# Nanobody mutations against a regulator of ribonuclease activity B domain protein

The target is a regulator of ribonuclease activity B domain-containing protein from the Bacteroidota/Chlorobiota group.

Target sequence: MDYNKRLLRELNARVLELININGNDYESKPIRFHFYSKDENQATNLSIELYEMGGKIKPVVKFEDRWSIVAEFNNIQIEKNDIDNFTDVMVSLAEEFDCSYDGWETEM

Starting nanobody, numbered sequentially along the chain: EVQLVESGGGQVETGGSLRLSCQASGSTSPIKFNAWFRQRPGKEREFVATIIESNGGKTYGSSVKGRFTISRDNAKSTVYLQMNSLKPEDTAVYYCYARYSGGSSWGQGTQVTVSS

Computed backbone of the complex, before any changes:
């Protein structure tokens, strides 16, 4: 599954705007990256790789016709350039495991 | 299949600098991105830095941003981590990582020890 980098950049900018509206300093807050897959084995394999990269992995769960992966990172700088580059990394990982990247969120 | 070999670790005093190297060999698959991770004593492995092959984009862990610099020399198939203003908290085993089509590779790690 291919991601449109322009759309990814726009989504990142929108999330960052929402965070800035709330005035939060989220350097102390975790960032959660979301993925899905129609194949449980690939979802598990992606979750293992994300865990080895220092992510905290929530249980892989089935939601409707797909498996949901959520990986939490505590030390990513929440700034436009850093987020754009790290989400490119996340998309690249998703593609290698035949999974789909579904965005990121943090506490507001 | 990419094989990665780290070098440049060692012992240094607080405030000092070290440069880690990670040389890649054995692969014809294009690298998608390179990264450095570390594992501090008693802690889980954590992200340190990444560099994207296609555009040179870089990301750093919040605890090292401003002090560490990742770079790549494609002619030498080598990724570097320049570590400046080192602190005792930077004491860890540092691992290099490469993601390429069809797989990933980890180095065996190099120890960095920062004394008071």

All structures and binding effects here are computed predictions, and confirming them would take experiments.

## 1. Positions 33 and 99

With valine in place of Phe33 (CDR1) and glutamine in place of Arg99 (CDR3), predicted binding is far weaker than for the starting design, our initial reference. Phe33 lies against target Val89 and Leu93, while Arg99 forms a salt bridge with target Glu49 and contacts Leu93, Glu96 and Phe97. The variant cannot be placed reliably. Losing nonpolar surface and charge together may be responsible, but neither mutation can be singled out.

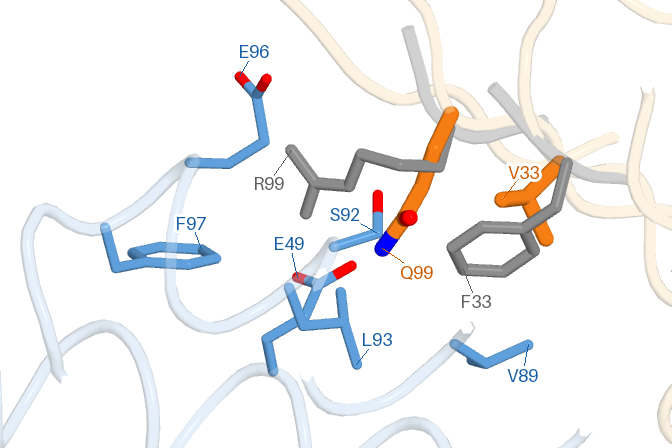
Valine in place of Phe33 and glutamine in place of Arg99, overlaid on the earlier pose near target Glu49, Val89 and Leu93, with old side chains gray, new ones orange and target residues blue. The close-ups each come from a single predicted structure, whose polar contacts are dashed; the text follows the consensus of the predictions, so the two can differ.

## 2. Position 30

Threonine in place of Pro30, in CDR1, is expected to hurt. Neither residue keeps a steady hold on the target, so contacts do not explain this. Proline may help by restraining the loop, and it stays.

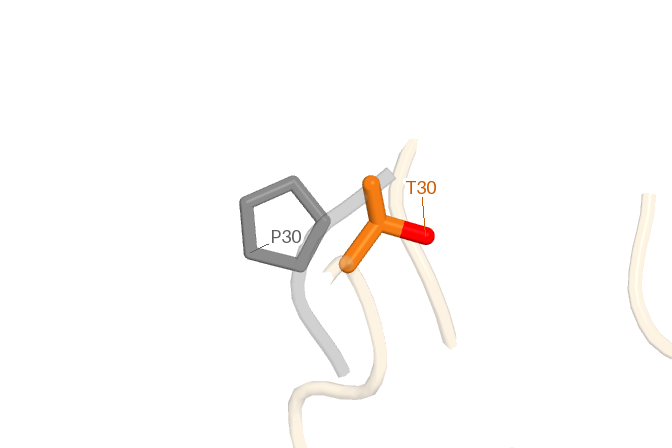
Threonine in place of Pro30, with no target residue close enough to draw.

## 3. Positions 55 and 58

Aspartate in place of Asn55 and threonine in place of Lys58, both in CDR2, give a better predicted binder. Asn55 only grazes target Asp88, whereas Asp55 forms a salt bridge with target Lys5, despite the like charge of Asp88 nearby. Thr58 retains the backbone hydrogen bond to target Asn85. The salt bridge is a plausible cause, though the mutations are not separated. Both enter the reference.

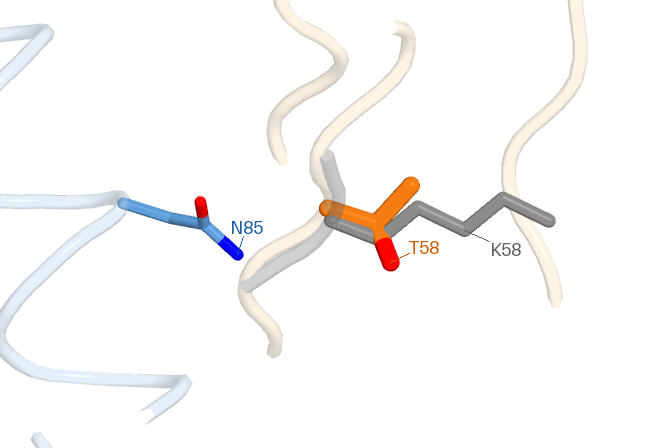
Threonine in place of Lys58, beside target Asn85.

## 4. Positions 57 and 100

A variant with proline in place of Gly57 (CDR2) and glutamine in place of Tyr100 (CDR3) scores far below the reference. Before and after, these positions merely brush target Asn85 and Glu96, respectively. However, the Asp55 bridge to target Lys5 disappears, as does the Phe33 contact with target Ser92. Proline may distort CDR2, although the other mutation could contribute.

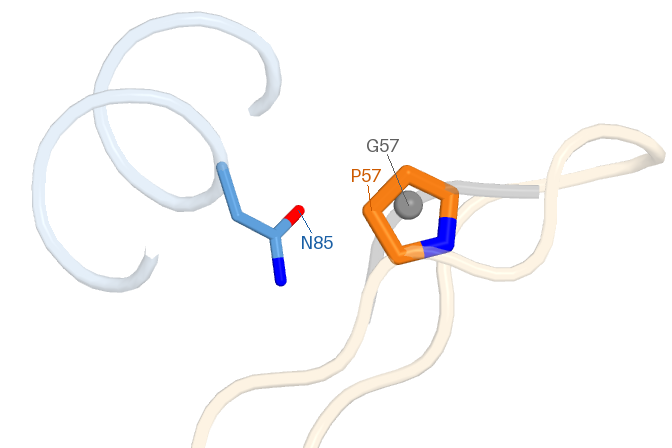
Proline in place of Gly57, beside target Asn85.

## 5. Position 97

Valine in place of Tyr97, in CDR3, is expected to hurt badly. The tyrosine hydrogen-bonds to Glu49 on a target helix. Valine has neither the reach nor the hydroxyl for that, which may be why the model finds no dependable binding arrangement.

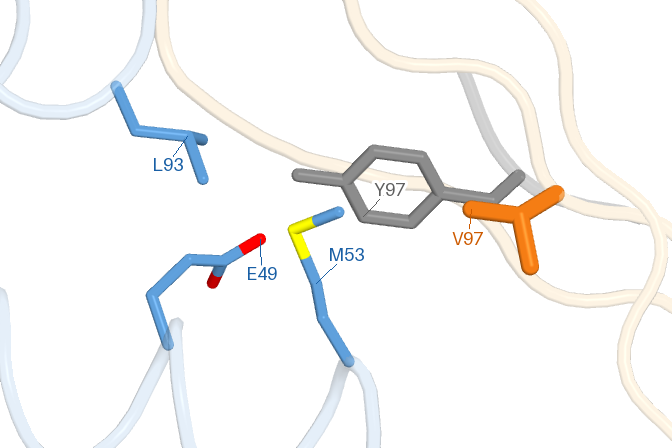
Valine in place of Tyr97, near target Glu49, Met53 and Leu93.

## 6. Positions 52 and 97

Predicted binding is much weaker with valine in place of Ile52 (CDR2) and phenylalanine in place of Tyr97. Ile52 rests against target Asn85 and Asp88, and valine shortens it. Phenylalanine keeps the ring at 97 but cannot hydrogen-bond to target Glu49. The placement is again uncertain. The missing hydroxyl is a suspect, but this pair alone cannot establish that.

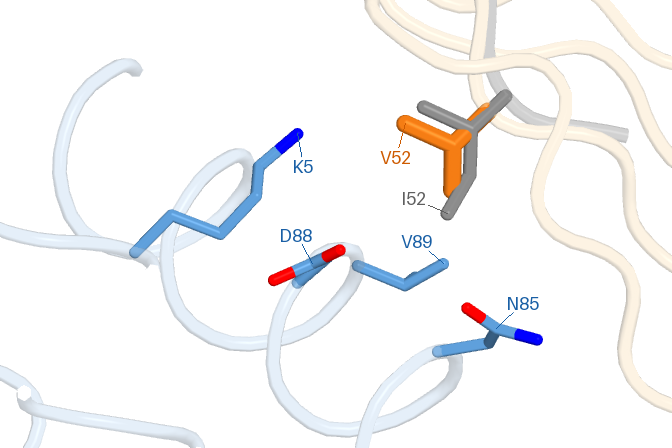
Valine in place of Ile52, near target Asn85, Asp88 and Val89.

## 7. Position 104

Arginine in place of Ser104, in CDR3, scores above the reference. Serine hydrogen-bonds to target Glu49; arginine lies along that residue and forms salt bridges with both it and Glu52. A long, positive side chain appears well suited to these glutamates, which sit about a helical turn apart. Arg104 joins the reference.

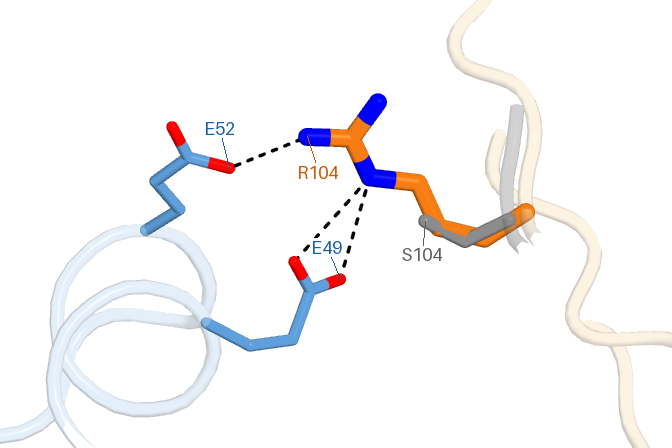
Arginine in place of Ser104, with target Glu49 and Glu52.

## 8. Position 52

Asparagine in place of Ile52 leaves predicted binding about the same. Packing against target Asn85, Asp88 and Val89 gives way to a hydrogen bond with the Asn85 backbone. Nearby, binder Ser54 hydrogen-bonds to target Lys5 and Asp55 pairs with target Arg9. The polar gains may offset the lost packing, and the reference keeps isoleucine.

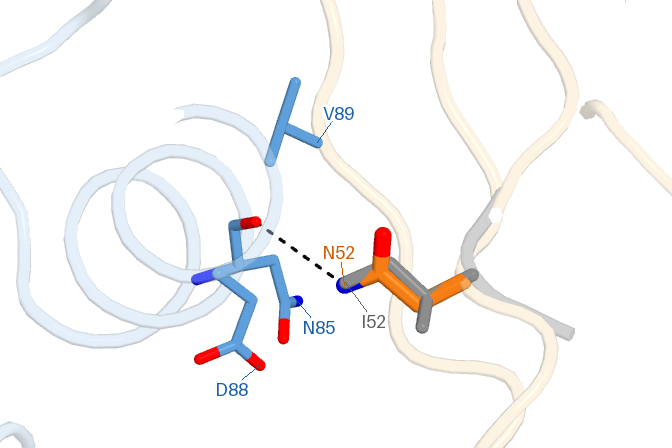
Asparagine in place of Ile52, with target Asn85, Asp88 and Val89.

## 9. Positions 59 and 97

Combining serine in place of Thr59 (CDR2) with histidine in place of Tyr97 makes a poorer predicted binder. Thr59 sits against target Asp82 and Phe86 and hydrogen-bonds to their backbone; serine bonds to Asp82 and Asn85 but loses the packing. His97 gives up the bond to target Glu49 and only skims Met53. Binder Lys32 also loses its salt bridge to target Glu96. Either mutation could be responsible.

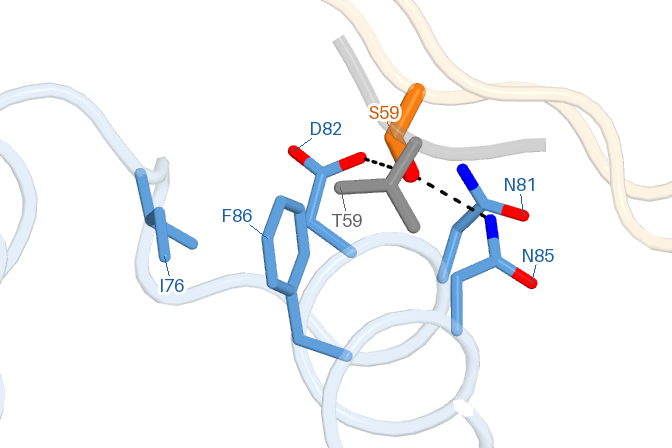
Serine in place of Thr59, near target Asp82, Asn85 and Phe86.

## 10. Positions 52 and 100

Lysine in place of Ile52, together with histidine in place of Tyr100, scores below the reference. Lys52 keeps the packing and adds a hydrogen bond to target Asn85 and a salt bridge to Asp88, but brings its charge close to target Lys5 and Arg9. His100, like tyrosine, hardly engages target Glu96. Repulsion may outweigh the new bonds, though Phe33 also slips off target Ser92 and Leu93, and neither mutation is isolated.

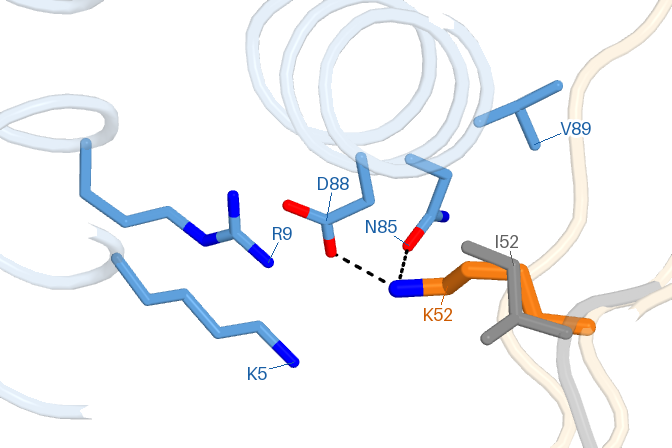
Lysine in place of Ile52, among target Lys5, Arg9, Asn85 and Asp88.

## 11. Positions 33 and 52

With tyrosine in place of Phe33 and tyrosine in place of Ile52, the variant is a far poorer predicted binder. In the reference, Phe33 covers target Met53, Val89, Ser92 and Leu93, and Ile52 also meets Val89. No trustworthy complex emerges. A hydroxyl on this largely nonpolar patch, a bulky ring beside it, or both may spoil the fit.

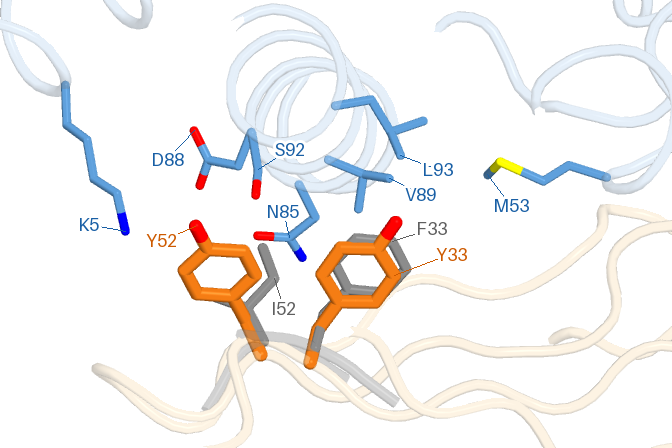
Tyrosine in place of both Phe33 and Ile52, near target Met53, Asn85, Val89 and Leu93.

## 12. Position 99

Leucine in place of Arg99 is expected to help. Arginine bridges to target Glu49 and touches Glu96; leucine gives up the bridge and nestles against Ser92, Leu93 and Glu96. With Arg104 already pairing with Glu49, nonpolar packing may be worth more here than another charge. Framework Arg45 also gains a salt bridge to target Glu52, while Phe33 loses contact with target Met53 and Leu93. The reference takes on Leu99.

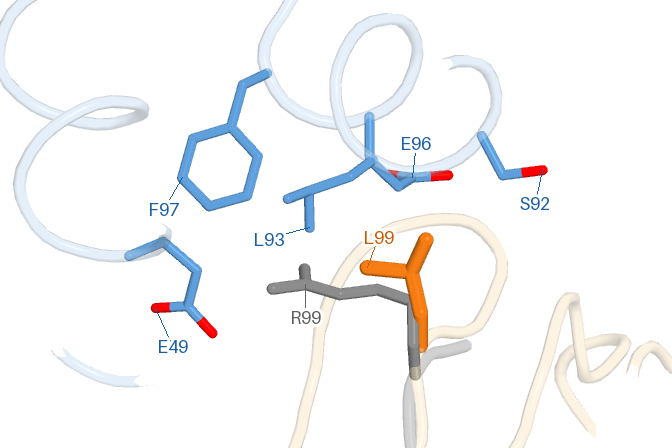
Leucine in place of Arg99, near target Glu49, Ser92, Leu93 and Glu96.

## 13. Positions 59 and 100

Tyrosine in place of Thr59 and histidine in place of Tyr100 together score level with the reference and are not kept. Tyr59 preserves the packing on target Asp82 and Phe86 and extends to Gln77 in a target loop, hydrogen-bonding to its backbone. Position 100 remains at the fringe of target Glu96. The gains may be cancelled by losing the Arg45 salt bridge and framework Phe47's backbone bond to target Asn75.

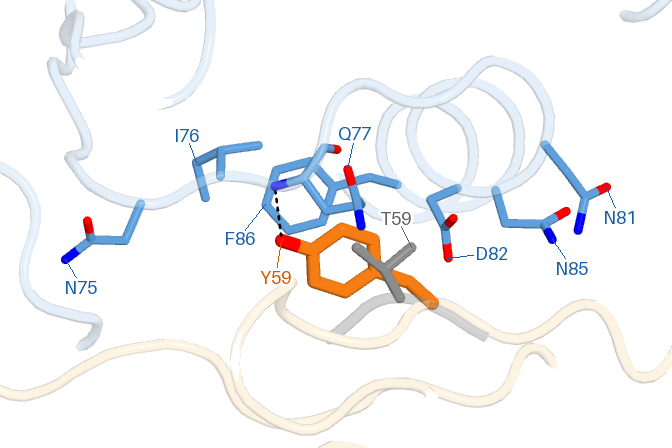
Tyrosine in place of Thr59, near target Gln77, Asp82 and Phe86.

## 14. Position 97

Arginine in place of Tyr97 makes predicted binding far weaker. Tyrosine both hydrogen-bonds to and lies against target Glu49. Arginine instead forms salt bridges with Glu49 and Glu52, while binder Arg45 loses its own bridge to Glu52. With Arg104 also present, the extra charge may simply compete for the same partners. Taken with the valine, phenylalanine and histidine variants, this suggests that the site needs tyrosine's ring and hydroxyl together.

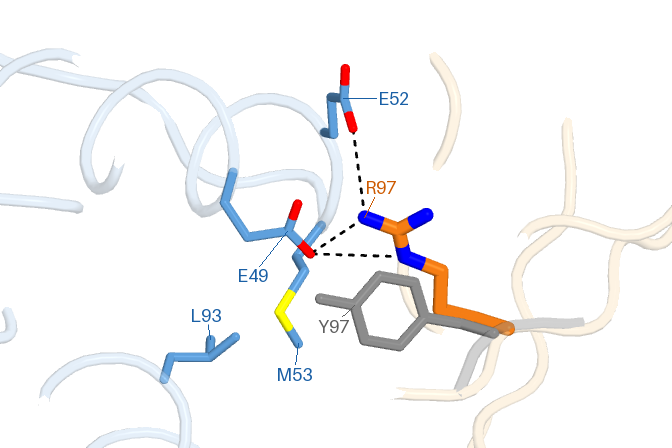
Arginine in place of Tyr97, with target Glu49 and Glu52.

## 15. Position 32

Serine in place of Lys32, in CDR1, is expected to make little difference. Lysine lies across target Ser92 and Glu96 and forms a salt bridge with the latter; serine just hydrogen-bonds to Ser92. The bridge therefore seems replaceable, perhaps because water competes for it. Lys32 stays in the reference.

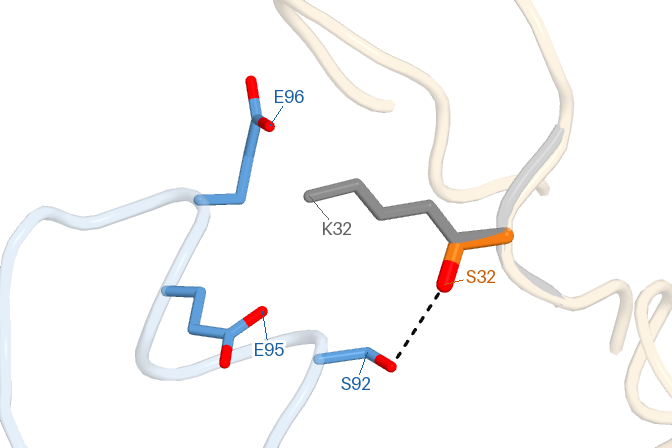
Serine in place of Lys32, near target Ser92, Glu95 and Glu96.

## 16. Position 52

On its own, valine in place of Ile52 scores about the same as the reference and is not adopted. Isoleucine's packing against target Asn85 and Asp88 dwindles to glancing contact, while binder Lys32 gains a bridge to target Glu95. This tolerance points to Phe97 as the likelier problem in variant 6, although the background has since changed.

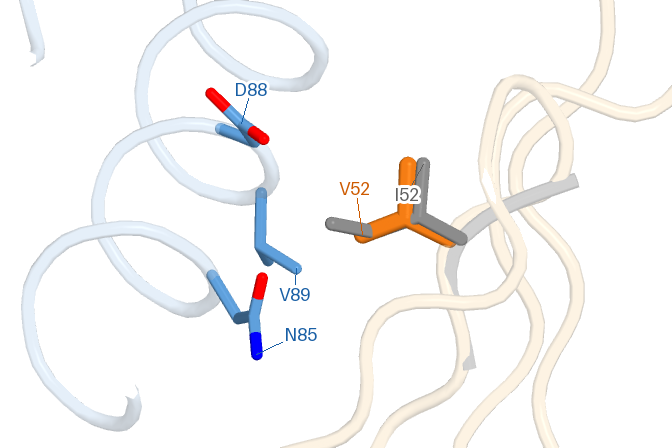
Valine in place of Ile52, beside target Asn85, Asp88 and Val89.

## The final design

The best design is variant 12, carrying Asp55, Thr58, Leu99 and Arg104. Its predicted binding is far stronger than the starting nanobody's, and its interface is modelled with confidence.

Final sequence: EVQLVESGGGQVETGGSLRLSCQASGSTSPIKFNAWFRQRPGKEREFVATIIESDGGTTYGSSVKGRFTISRDNAKSTVYLQMNSLKPEDTAVYYCYALYSGGRSWGQGTQVTVSS

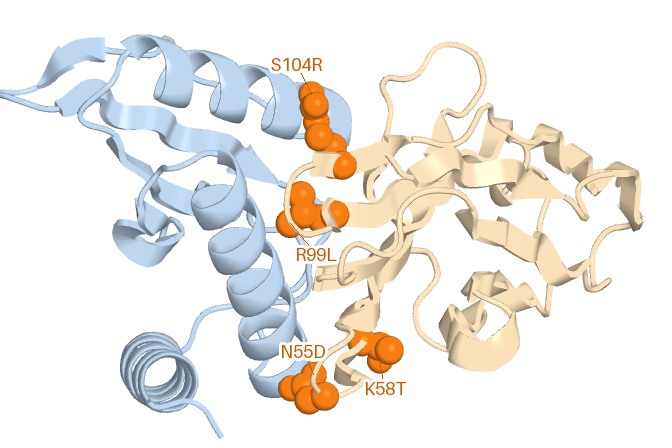
The final complex, with the target pale blue, the binder pale orange and side chains that differ from the start as orange spheres.

## What the target wants

At target Glu49 and Glu52, the predictions favor tyrosine at binder position 97 and arginine at 104, supported by framework Arg45. On the helical surface around target Val89, Ser92 and Leu93, they favor nonpolar side chains: Leu99 and probably Phe33, which is only ever mutated alongside another residue. Near target Lys5 and Arg9 they favor an acidic residue, Asp55, adopted together with Thr58.

Binder Thr59 and Phe47 cover target Phe86, Phe37 and Trp106 meet target Met53, and Lys65 pairs with target Glu79 and Asp82. Of these, only Thr59 is varied, and it appears to accept tyrosine. Position 32 tolerates serine, and 52 tolerates asparagine or valine.

The predictions argue against replacing Tyr97 or Pro30 and, less certainly because the mutations come in pairs, against proline at 57 and lysine or tyrosine at 52. They favor a new salt bridge where it neither brings like charges into conflict nor displaces a well-fitting side chain.